User: A loop phenylalanine stands out in this site on the DUF4280 domain-containing protein from Leptotrichia. How does my 67-residue minibinder meet it?

Target: MKQSDMLKNGDNLICNAGSQPSKFQITRKKFTVNGEIVATVEDNVAGVNVQSFGSCKFAETCKLNSELYGSKLTWTNYVEKIRILGEYKINDNSICQCPLGGMIKKMK

Starting binder: EIKLEEEDFLKLNEKTRKKAREILRELRKNGGLKLSSKQYDFLEAYAAKLAEETDETIDIMEVAEQP

Predicted starting complex, target first:
């Protein structure tokens, strides 16, 4: 996998329903490639790994750091059939789904 | 020689599996969690081929331990 295709700790994420980007945080330091922590579908906790995008067109304010805090979001479009320590790897094309309707992805 | 359903896959697997084992052994010796991009790409490519041939989900950390 190319280094440029990685979703990295500290990358900006955007939500299509939000007003501002937020930084992706990888709190589980399981695996690195060239010193960068590899993200998996388990880096999916609201308010921890994926943080508030400010406003929300579905709910007025983004609830990731409030009402949704600590809940597990769903990563899709992840790397299928290949796992790292039992977890599917995500990349810069993967999409995280917010239960309120927003779609979250890496800001390129 | 072990004859799987695909003879060419077996030959590629033996040489490739030995290299993958060396990478994983080095990884485990260095604390178990750090690879270069080149090492990772090799393991991922091998795991992808193995997943294709077996129609199974393959863990990169276990890729060289499959028969």
């Amino acid at each position: 996998m190319k280094q440029s295709d990685m979703l990295k700790n500290g990358d900006n994420l955007i939500c299509n329903a939000g007003s501002q980007p937020s930084k992706f945080q990888i709190t589980r330091k399981k695996f690195t490639v060239n010193g960068e922590i590899v993200a998996t579908v388990e880096d999916n906790v609201a308010g921890v790994n994926v943080q508030s995008f400010g406003s929300c067109k579905f709910a007025e304010t983004c609830k990731l750091n409030s009402e949704l805090y600590g809940s597990k979001l769903t990563w899709t479009n992840y790397v299928e059939k290949i796992r790292i320590l039992g977890e599917y790897k995500i990349n810069d094309n993967s999409i995280c789904q917010c239960p309120l309707g927003g779609m979250i992805k890496k800001m390129k | 020689e072990i004859k799987l359903e695909e003879e060419d896959f077996l030959k590629l697997n033996e040489k490739t599996r030995k290299k993958a084992r060396e990478i994983l052994r080095e990884l485990r010796k260095n604390g178990g969690l750090k690879l270069s991009s080149k090492q990772y790409d090799f393991l991922e490519a091998y795991a992808a081929k193995l997943a294709e041939e077996t129609d199974e989900t393959i863990d990169i950390m276990e890729v060289a331990e499959q028969p």

Expert: All structures and outcomes here are computational predictions, not measurements. That phenylalanine is target F31, surrounded by binder L33, L35, Y40 and M61. Binder L33 and L35 also form backbone hydrogen bonds along target T32 and N34, while I58 and I60, in another binder loop, pair with the backbone of target K81 and R83.

User: What does the mutation T57D do to the binder?

Expert: It scores level with the parent, meaning the best design so far, and is not kept. Threonine rests against target K81, R83 and Y88. Aspartate adds a salt bridge to R83 and a hydrogen bond to Y88, perhaps offset by the cost of drawing a charge out of water.

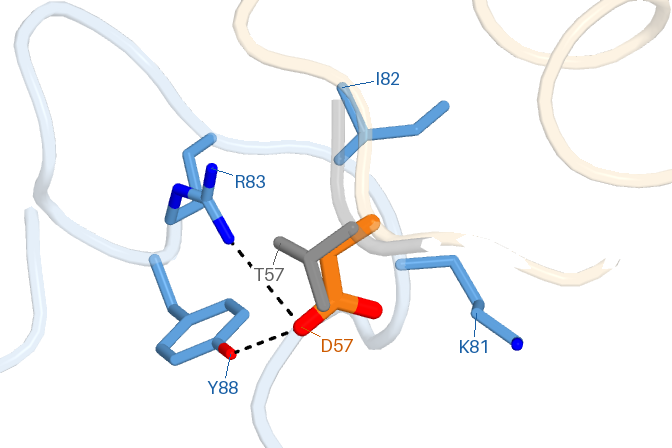
T57D beside target K81, I82, R83 and Y88, with the old side chain gray, the new one orange and target residues blue. The close-ups each come from a single predicted structure, whose polar contacts are dashed; the discussion ignores those that don't recur across predictions.

User: And K34S?

Expert: This variant scores above the parent and replaces it. Lysine only grazes target T32, whereas serine hydrogen-bonds to it, and binder I60 gains contact with target I84. Either change could contribute.

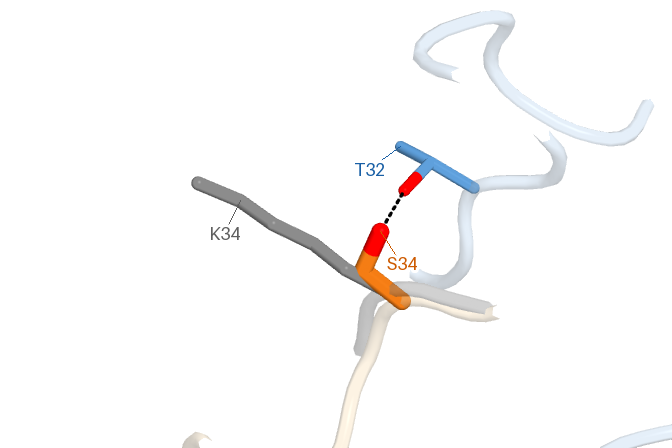
K34S beside target T32.

User: What about L33V/D59T?

Expert: It scores far below the parent. Binder L33 bonds through its backbone to target T32, and D59 hydrogen-bonds to the backbone of target L85 and G86. The variant has no reliable predicted placement, so its contacts are unknown. Losing aspartate's bonds is a plausible cause, but valine may share the blame.

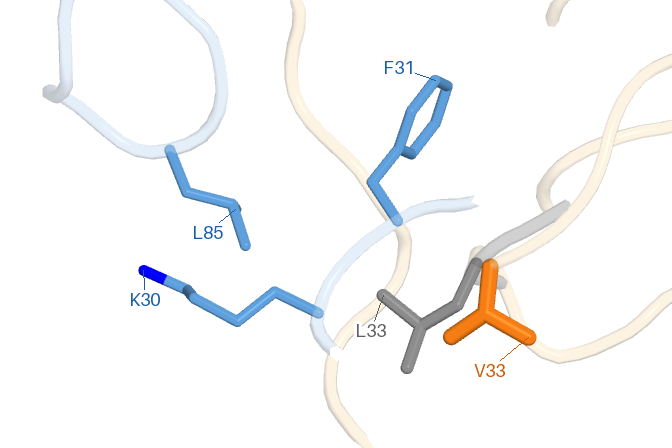
L33V with target K30, F31 and L85.

User: How does A48E/A51S fare?

Expert: It scores about the same, so the parent stays. In the binder's second helix, position 48 still only brushes target I82, while S51 settles against target K81. That lysine trades its salt bridge with binder D55 for one with E52, possibly an even exchange.

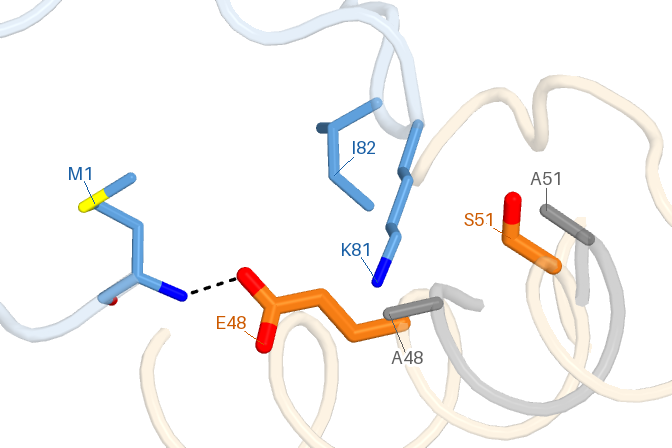
A48E/A51S with target M1, K81 and I82.

User: What happens with S37A/D59I?

Expert: The pair scores far below the parent and cannot be placed with confidence. Alanine lacks the hydroxyl that S37 offers target Q3 and N34, and isoleucine cannot reproduce aspartate's bonds to target L85 and G86. Suspicion again falls on binder D59, though it does not change alone.

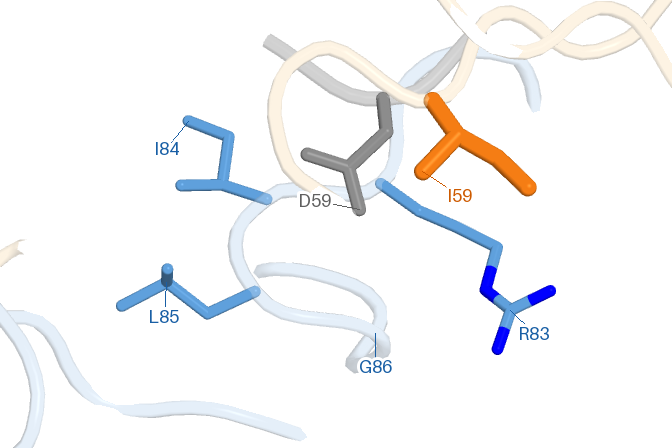
D59I with target R83, I84, L85 and G86.

User: And L33Y/S37M/T57P?

Expert: This scores above the parent, and all three mutations carry forward. Y33 keeps the backbone pairing with target T32 and lays its ring against target F31 and L85. M37, in the second helix, gives up serine's side-chain hydrogen bonds for nonpolar contact with target V33. P57 touches the same residues as threonine and may stiffen its loop. Elsewhere, binder Y40 shifts from target I84 and K89 toward M6. No single mutation can take the credit.

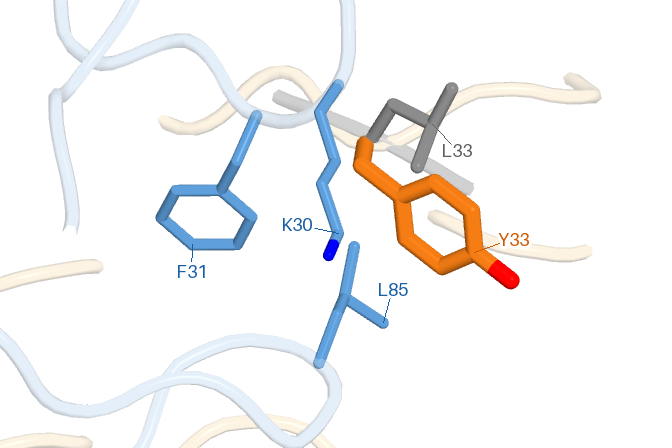
L33Y with target K30, F31 and L85.

User: What comes of L35A/I58R?

Expert: It scores above the parent and takes its place. Both loop positions keep their backbone bonds, and alanine still reaches target F31, so their own contacts do not explain the gain. Binder L27 now meets F31 too, while binder Y40 and D41 gain hydrogen bonds to target K89 and the M1 backbone, respectively. A smaller residue at 35 may let the helices settle differently.

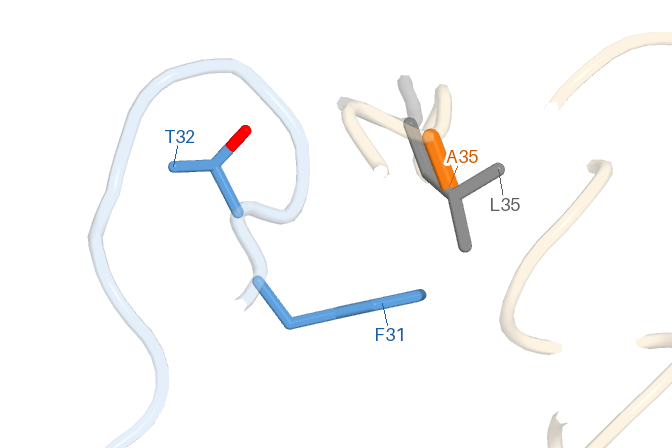
L35A with target F31 and T32.

User: What if Y33L restores the leucine?

Expert: The variant scores on a par with the parent, and Y33 stays. Leucine retains the backbone pairing with target T32, but the ring's contacts with target F31 and L85 go, as does binder L27's contact with F31. Those appear dispensable in this setting.

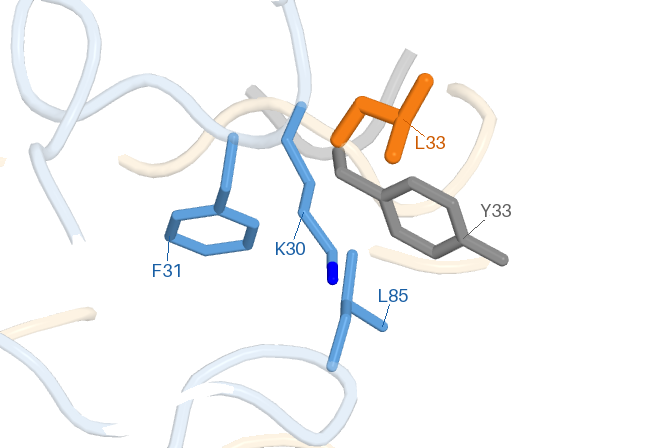
Y33L with target K30, F31 and L85.

User: How about A47Y/A48M/D59L?

Expert: It scores far below the parent, with no trustworthy pose. Both helix alanines lie at the fringe of target I82, where larger residues might crowd the interface. Leucine also removes the carboxylate that binder D59 presents to the target's backbone, a loss shared with the earlier steep drops.

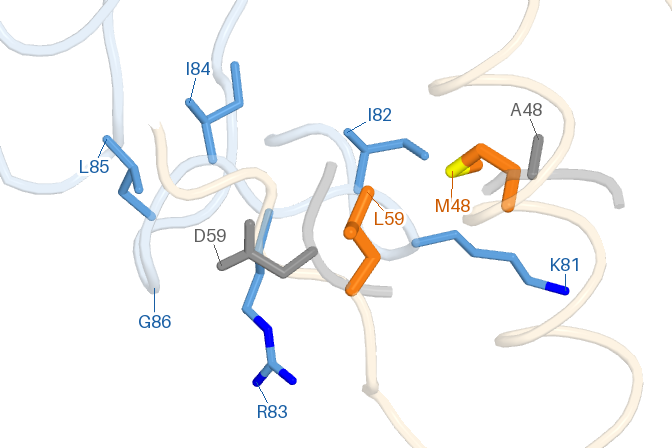
A48M/D59L, with the variant overlaid on the parent's pose, beside target K81, I82, R83, I84, L85 and G86.

User: And S34R/A48V?

Expert: That one scores above the parent and is adopted. V48 rests against target I82, which alanine hardly reaches, and binder E52 gains a salt bridge to target K81. R34 loses serine's hydrogen bond to target T32, so that bond seems unnecessary. Valine's nonpolar fit is a reasonable explanation, but the two mutations are not separated.

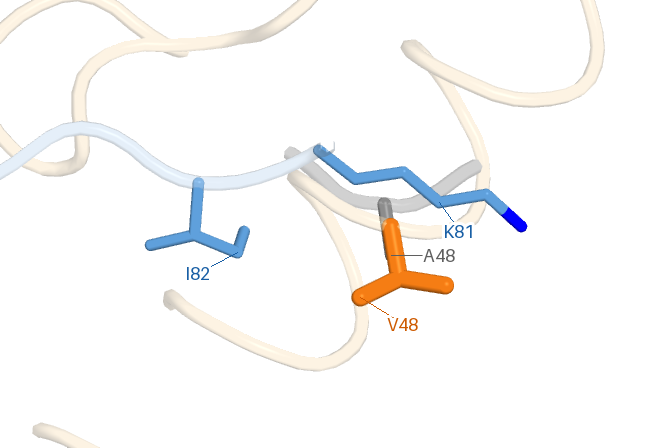
A48V with target K81 and I82.

User: What does A35L/R58I do?

Expert: Reverting both scores below the parent, so A35 and R58 remain. The backbone bonds survive, but binder E44 loses contact with target I82, and I60 with target I84. Binder Y40 and D59 pick up contacts with target M6 and I84, respectively, which suggests a shifted, less favorable seating.

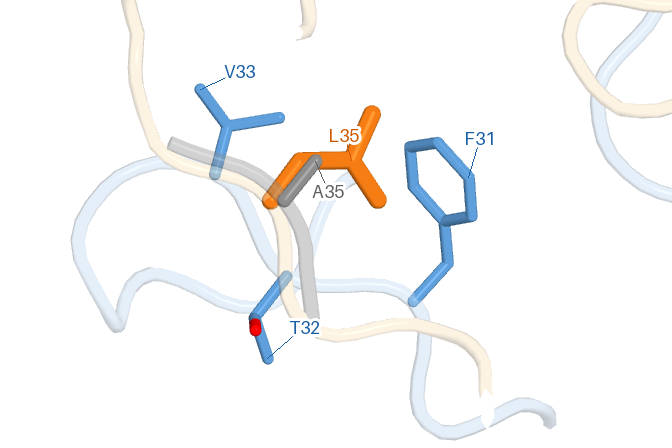
A35L with target F31, T32 and V33.

User: What about E7V/E52D?

Expert: It scores much like the parent and is set aside. Position 7, in the binder's first helix, has no lasting target contact either way. D52 lies less snugly against target K81 but keeps the salt bridge, so either acid seems to serve.

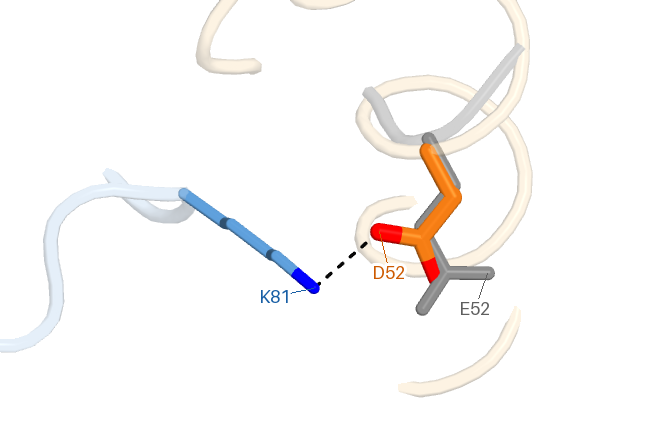
E52D beside target K81.

User: How does A35L/D55G/R58I compare?

Expert: It scores below the parent. Binder position 55 makes no stable target contact before or after, and positions 35 and 58 keep theirs. The contacts leave the drop unexplained, though it echoes the earlier double reversion.

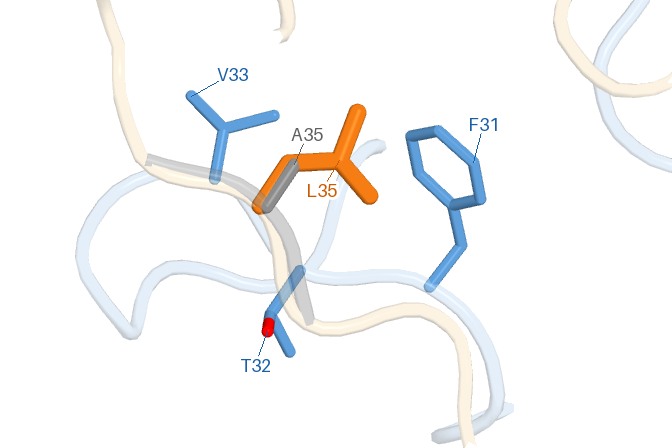
A35L beside target F31, T32 and V33.

User: And A51Y/P57Y/I60W?

Expert: This variant scores far below the parent, and its placement is uncertain. In the parent, A51 touches target K81, P57 lies against target K81, R83 and Y88, and I60 nestles among target F31, I82 and I84. Three large aromatics probably overfill these spaces, though any one might be responsible.

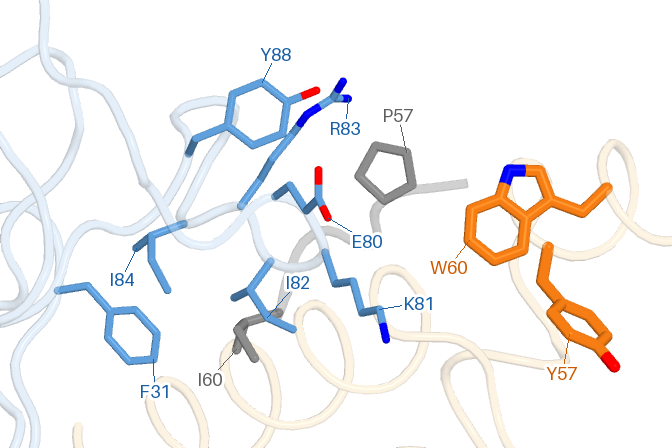
P57Y/I60W, with the variant overlaid on the parent's pose, beside target F31, E80, K81, I82, R83, I84 and Y88.

User: What happens with R58I/A64G?

Expert: It scores even with the parent, which stays. Isoleucine preserves the backbone bonds to target K81 and R83, and binder position 64 has no persistent contact. This points toward A35L as the costly part of the earlier reversions.

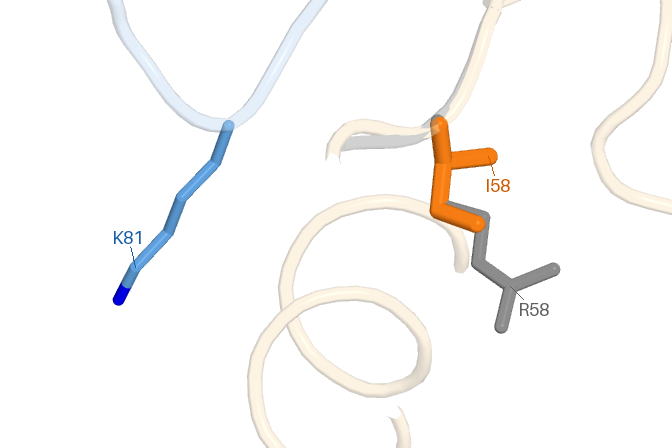
R58I beside target K81.

User: And E56R/R58I?

Expert: It also scores about level and is not kept. Neither residue at binder position 56 engages the target steadily, and I58 holds the backbone pairing, although P57 slips away from target K81. Position 58 again appears to work mainly through its backbone.

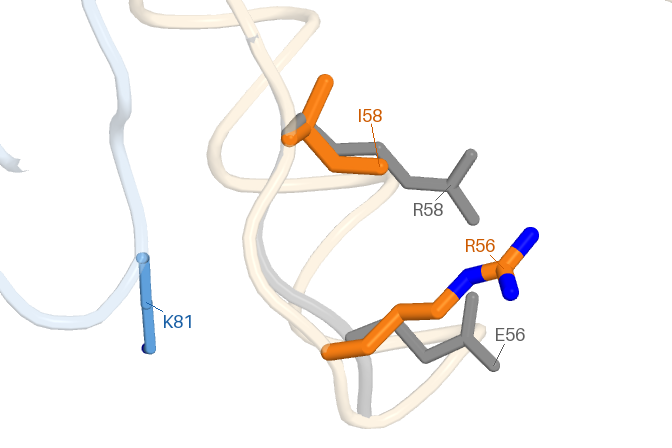
E56R/R58I beside target K81.

User: Which design is best overall?

Expert: The one carrying L33Y/K34R/L35A/S37M/A48V/T57P/I58R. It scores far above the start, and its interface is confidently predicted.

Final binder: EIKLEEEDFLKLNEKTRKKAREILRELRKNGGYRASMKQYDFLEAYAVKLAEETDEPRDIMEVAEQP

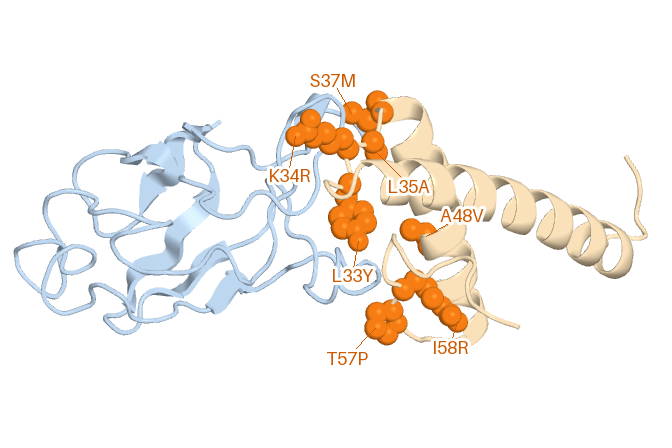
The final complex, with the target pale blue, the binder pale orange and side chains that differ from the start as orange spheres.

User: So what does this target want from a binder?

Expert: The predictions favor two loops that pair with its backbone: binder 33 and 35 along target T32 and N34, and binder 58 and 60 along target K81 and R83. Around them, binder L27, Y33, Y40, I60 and M61 cover target F31 with nonpolar surface.

They favor aspartate at binder 59 for the backbone of target L85 and G86, a small residue at 35, and isoleucine at 60. Methionine at 37, valine at 48 and proline at 57 accompany gains, and either acid at 52 can pair with target K81. Binder 33 accepts leucine or tyrosine, and 58 arginine or isoleucine.

They disfavor replacing D59, restoring leucine at 35, and loading 51, 57 and 60 with aromatics together. Most of these preferences are inferred from combined mutations, so each is less certain on its own.